# A nanobody against the Veg protein, variant by variant

Our target was Veg, a small bacterial protein. The site lay mostly across its strands, taking in neighbouring loops and the edge of a helix, and the binder was a nanobody.

Target sequence, possibly a single domain: MVDKLHLQQLKKDIEALKGEKVLIRANKGRKKMIEVEGILENTYSNIFVVKFPIDRECKQYRCVTYTYSDLITNTVEIILCKTNTKVSVM

Starting nanobody: QWQLVESGGGLVQAGGSLRLSCTASGFTLSNYNMGWYRQTAGNEREWVAFINKDGLTDYADSVKGRFTISRDNAKNTVYLQMNSLKPEDTAVYYCAATGKFPEDSSWGQGTPVTVSS

Numbering runs sequentially along each chain and follows no antibody scheme. All structures and outcomes here were computed rather than measured, and real binding may differ.

## 1. K100L

We begin in the binder's CDR3, where K100 made a backbone hydrogen bond to target Y66. After K100L, the predicted affinity was higher, and this variant became the running best. Leucine kept the bond, while binder P102 reached target I54 and binder D58 lost its packing against target S45. The lysine's charge was apparently dispensable.

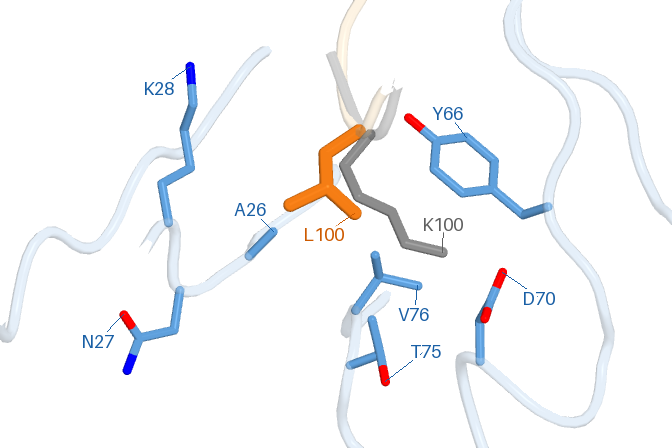
K100L near target K28, Y66, D70 and V76, with the old side chain gray, the new one orange and target residues blue. These views use one predicted model apiece and draw its polar contacts as dashes; a bond that most other predictions lack is treated as absent in the text.

## 2. F50V

In CDR2, F50 rested against target I47, T65 and T67. F50V greatly weakened the predicted affinity. Valine still met I47 and T65, and binder N52 took over T67, but binder W47 lost target T65 and binder E44 lost target Y61. In this background, the smaller side chain may have unsettled the framework contacts.

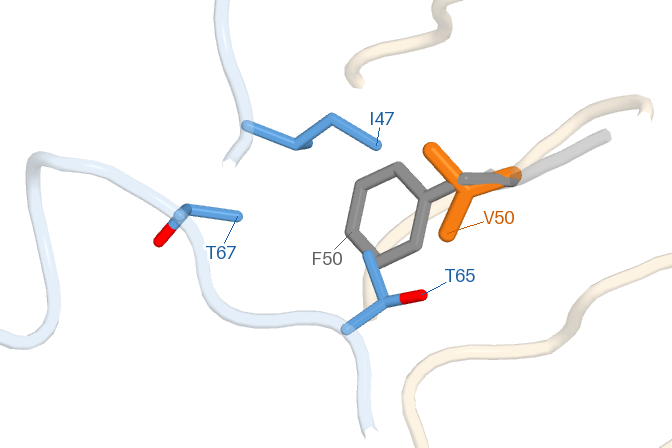
F50V beside target I47, T65 and T67.

## 3. T57P

The backbone of T57, also in CDR2, was hydrogen-bonded to target N46. With T57P, the complex was expected to form far less readily. Proline made no lasting contact, and binder D58 lost its bond to the backbone of target I47. Proline lacks an amide hydrogen and restricts the backbone, either of which could explain this.

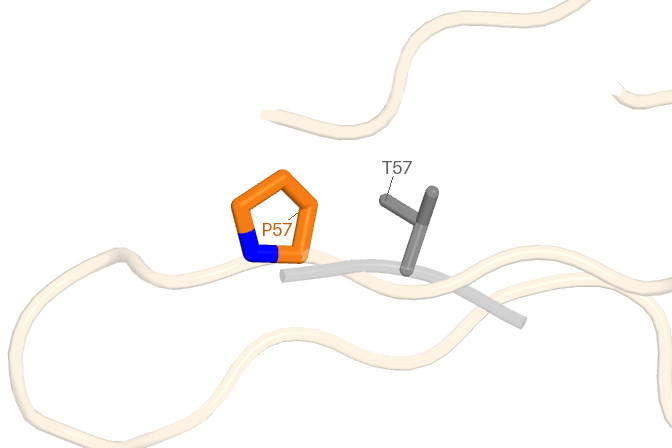
T57P, with no target residue close enough to be drawn.

## 4. D58R/F101M

D58 in CDR2 hydrogen-bonded to the backbone of target S45, N46 and I47, while F101 in CDR3 lay among target I24, A26, K28, I34, V36 and F52. With D58R/F101M engineered in, the binder was predicted to be a far looser partner. No reliable bound arrangement emerged. Arginine probably could not replace aspartate as a hydrogen-bond acceptor, though either mutation could have been responsible.

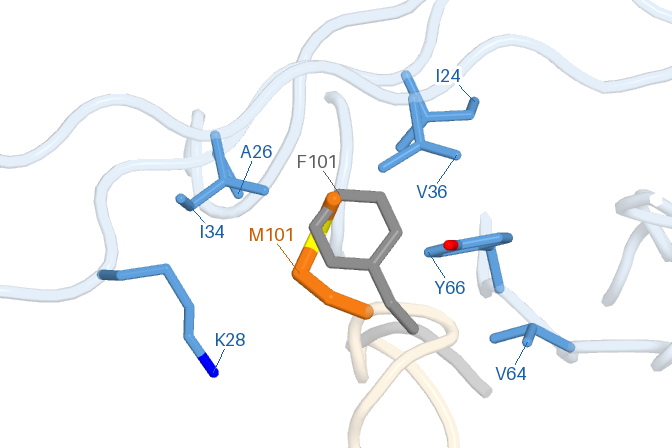
F101M among target I24, A26, I34 and V36.

## 5. F50M

Next, methionine replaced the binder's F50 ring over target I47, T65 and T67. Computed binding strength seemed far lower than for the running best. Methionine retained only I47, and binder D58 lost its bond to that residue's backbone. A flexible chain may have supported this patch less well, despite a new contact between binder T98 and target V64.

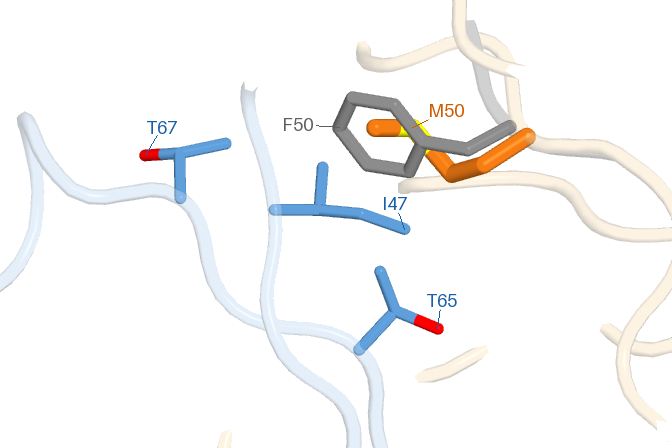
F50M beside target I47, T65 and T67.

## 6. L100Y/E103F

Within CDR3, the backbone of L100 bonded to target Y66, and E103 formed a salt bridge with target K28. In sum, L100Y/E103F was a large predicted setback. The binder could not be placed with confidence. Losing the charge pair plausibly contributed, but E103F was never tested alone.

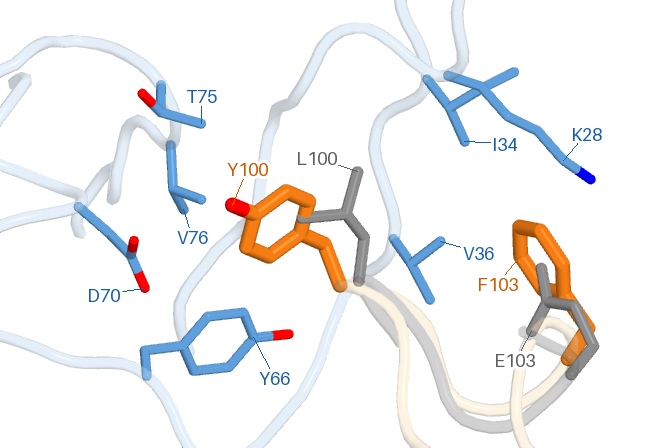
L100Y/E103F near target K28, I34, Y66 and D70.

## 7. L100Y/F101L

This variant paired the same tyrosine, beside target Y66, with leucine in place of binder F101, whose ring covered the patch around target I34. After L100Y/F101L, the modelled affinity was much lower. Tyrosine added packing against target Y66, D70, T75 and V76, but leucine fell short of target I24, V36 and F52. The added contacts apparently could not offset an underfilled hydrophobic patch.

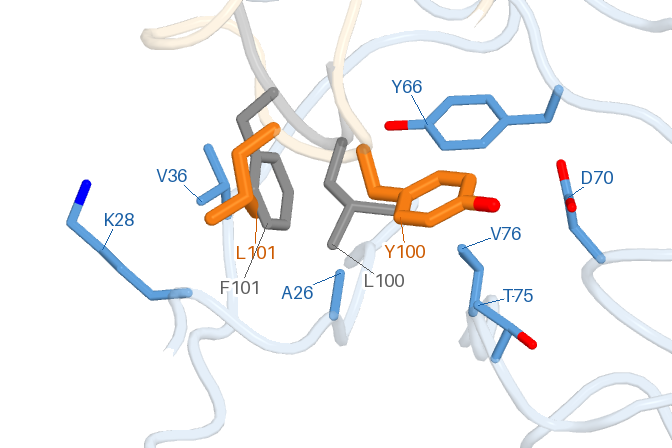
L100Y/F101L near target A26, V36, Y66 and V76.

## 8. F101E

Here binder F101 alone was changed, amid target I24, I34, V36 and their neighbours. F101E sharply weakened the predicted affinity and left the binding geometry uncertain. Burying a carboxylate among hydrophobic side chains was probably costly, even with target K28 nearby.

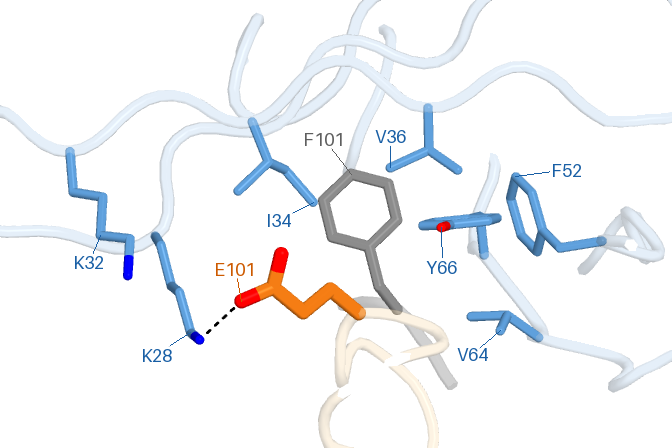
F101E among target K28, I34, V36 and F52.

## 9. D58S

Binder D58 held the target backbone from S45 to I47. Once the binder underwent D58S, its complex was expected to form much less readily. There was no dependable structure to inspect, but a short, neutral serine likely could not reproduce the carboxylate's hydrogen bonds.

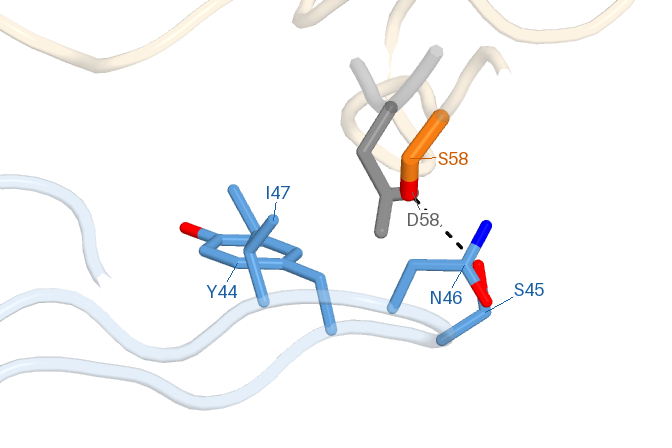
D58S beside target Y44, S45, N46 and I47.

## 10. P102S

P102 in CDR3 nestled against target F52, I54, R62 and V64. With P102S built in, the target was predicted to find the binder a much looser partner. The modelling settled on no clear placement. Serine presumably gave up both proline's nonpolar surface and its stiffening of the loop.

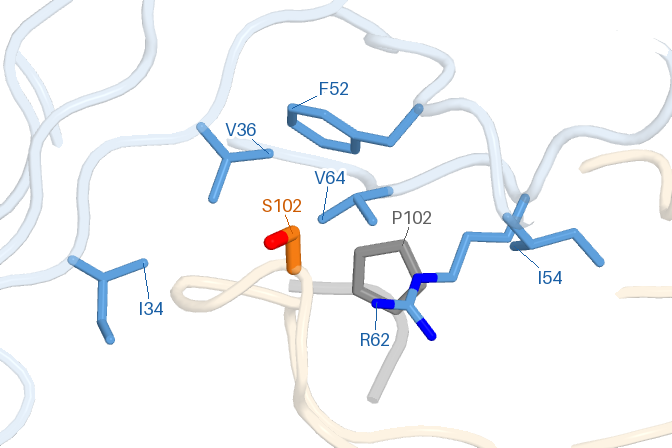
P102S near target F52, I54, R62 and V64.

## 11. L56S/S105T

L56 in CDR2 leaned on target N46, whereas S105 in CDR3 had no consistent partner. Predicted binding strength for L56S/S105T seemed higher than for the running best, and both mutations were carried forward.

Serine only grazed target N46, but binder D58 gained a hydrogen bond to that residue and packing against target S45. Binder F50 lost target T65. A smaller neighbour may have let D58 settle into the target loop, although neither mutation can be credited separately.

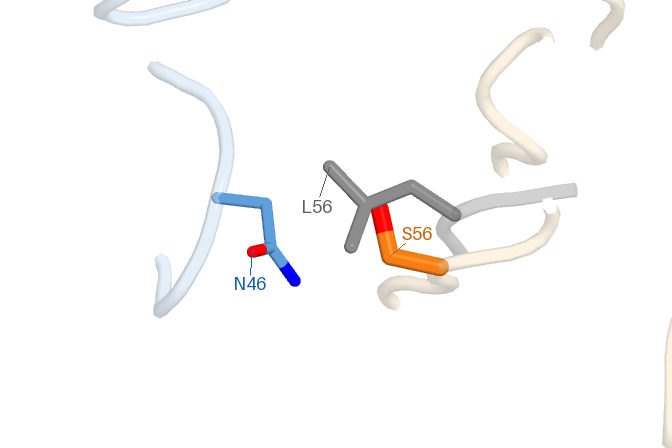
L56S beside target N46.

## 12. D58Y/F101L

Binder D58 now engaged the target from Y44 to I47, and binder F101 still covered the hydrophobic patch. Overall, D58Y/F101L was a major computed setback, without a trustworthy bound structure. A bulky tyrosine probably disrupted the hydrogen bonds while leucine underfilled the patch, but their shares were unresolved.

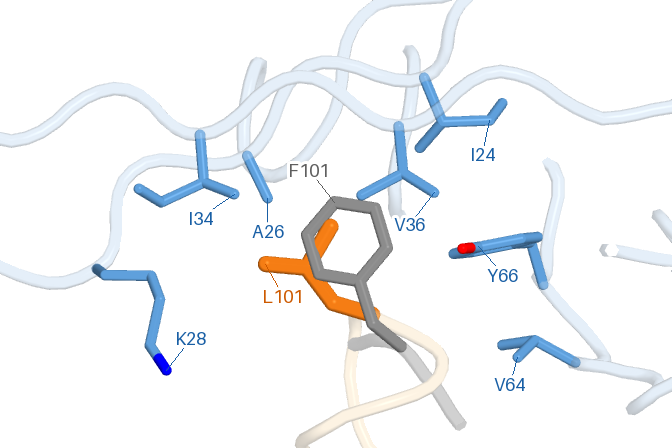
F101L among target I24, A26, I34 and V36.

## 13. L100Y

Now tyrosine alone replaced binder L100, with its backbone bond to target Y66. After L100Y, the predicted affinity was lower. The bond survived, and the ring reached target A26, T75 and V76. These contacts did not explain the loss, a reminder that touching more of a target need not help.

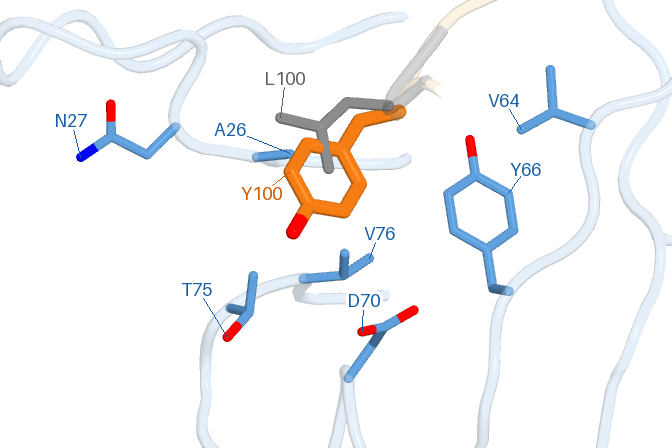
L100Y near target A26, Y66, T75 and V76.

## 14. T98L

T98 in CDR3 only brushed target V64 and T65. T98L weakened the computed affinity severely, and the binder's position became uncertain. Leucine may have been too large, or threonine may have helped shape the loop.

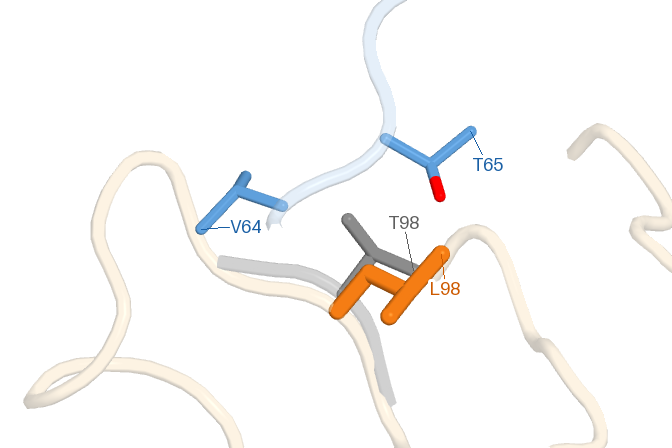
T98L beside target V64 and T65.

## 15. F50L

By this stage, binder F50 contacted target I47 and T67. With F50L, the complex was expected to form less readily. Leucine kept only I47, while binder D58 lost its packing against target S45 and its bond to the I47 backbone. As with methionine, the cost may have come from disturbing D58.

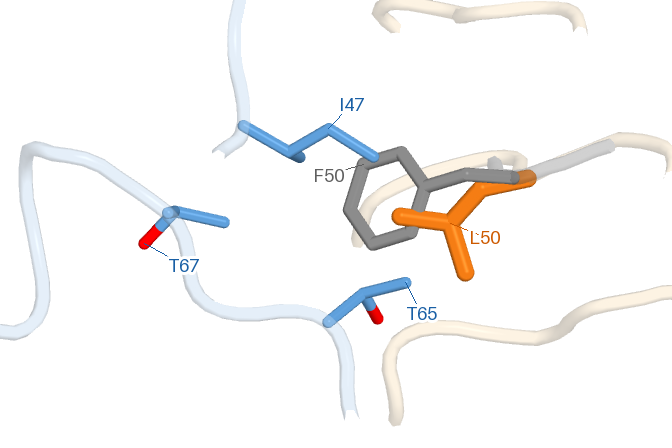
F50L beside target I47, T65 and T67.

## 16. T57N

Binder T57 still met target N46 through its backbone. Engineering in T57N made the binder a looser partner in the prediction. Asparagine kept that hydrogen bond and no other contact changed, so the interface offered no explanation.

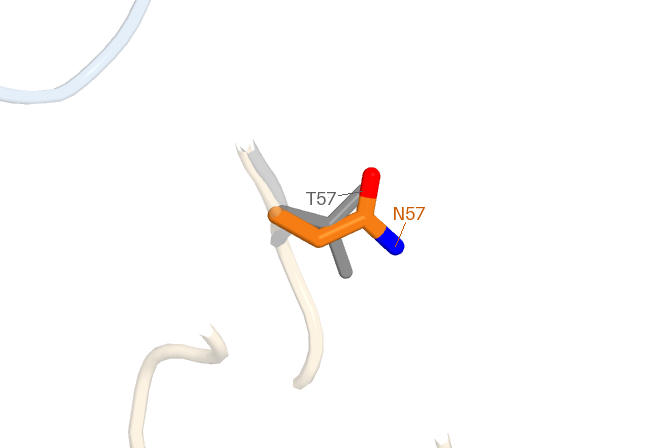
T57N, with no target residue near enough to show.

## 17. Y59L/D104F

Y59 in CDR2 lay at the fringe of target Y44, and D104 in CDR3 formed a salt bridge with target K28. Modelled binding strength for Y59L/D104F seemed far below that of the running best. No convincing complex emerged. Removing the charge, or the tyrosine's possible support of CDR2, could each have contributed.

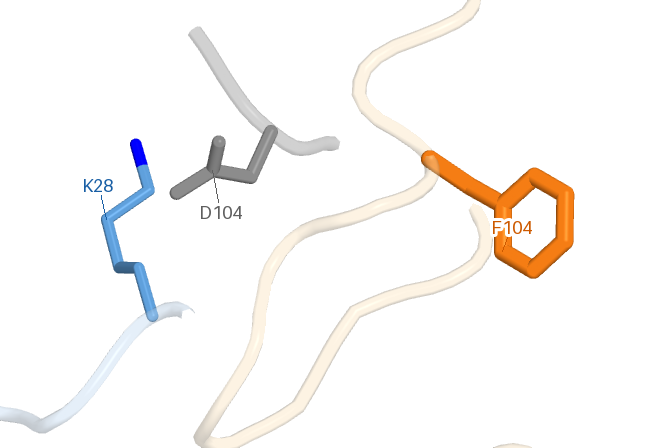
D104F near target K28, with the variant laid onto the earlier design's pose.

## 18. G99K

G99 in CDR3 made only glancing contact with target V64. G99K amounted to a large predicted setback, with the bound arrangement unresolved. The loop may have needed glycine's backbone freedom, or lacked room for a long, charged side chain.

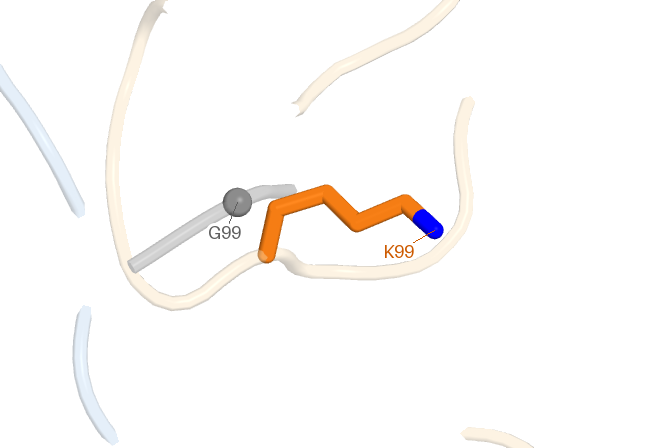
G99K, with no target residue within drawing distance.

## 19. F50V

Valine again replaced binder F50, which touched target I47 and T67, this time with L56S/S105T present. After F50V, the predicted affinity was higher, and the mutation was kept.

Valine touched only target I47, and binder N52 again picked up target T67. Binder Y37 gained a hydrogen bond to the backbone of target C63, and binder S56 settled against target N46. Binder D58 lost its packing against target S45 but kept its hydrogen bonds, and this time binder W47 held on to target T65. The intervening mutations may have let the interface close around the smaller side chain.

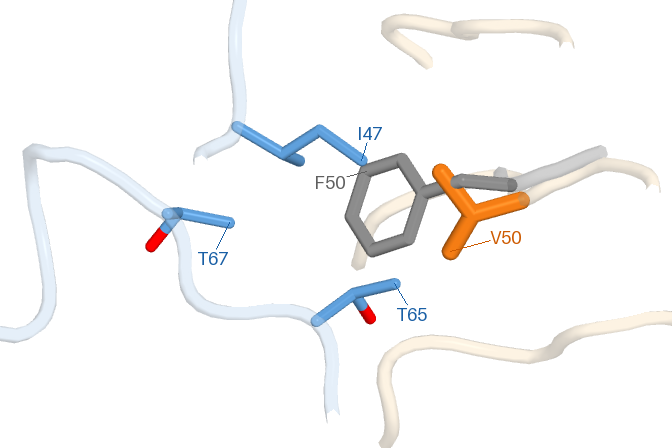
F50V beside target I47, T65 and T67.

## What this target wants from a binder

The best design overall carried F50V/L56S/K100L/S105T. It was predicted to bind far better than the start, with a confidently modelled interface.

Final nanobody: QWQLVESGGGLVQAGGSLRLSCTASGFTLSNYNMGWYRQTAGNEREWVAVINKDGSTDYADSVKGRFTISRDNAKNTVYLQMNSLKPEDTAVYYCAATGLFPEDTSWGQGTPVTVSS

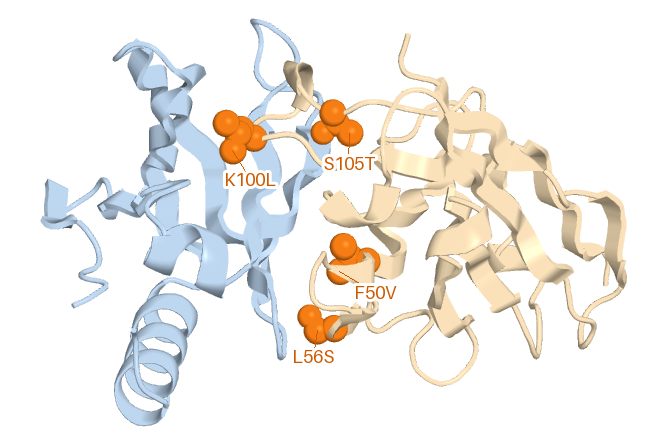
The whole final complex, with the target pale blue, the binder pale orange and side chains that differ from the start as orange spheres.

In CDR2, the predictions favored aspartate at 58 to hydrogen-bond with the target backbone from S45 to I47, and threonine beside it at 57. In CDR3, they favored phenylalanine at 101 and proline at 102 against the target's hydrophobic strands, with acidic residues at 103 and 104 facing target K28. Leucine was preferred to lysine or tyrosine at binder position 100. The framework took part too, with W47 against target Y44, I47, V49 and T65, and with Y37, E44, R45 and W107 along the target stretch from Q60 to C63.

Within the binder, the predictions argued against proline at 57, replacing D58, F101 or P102, and adding bulk at 98 or 99. They favored serine at 56 and threonine at 105 as a pair. At position 50 they preferred phenylalanine without that pair and valine with it, so a mutation rejected in one background can deserve another look in the next.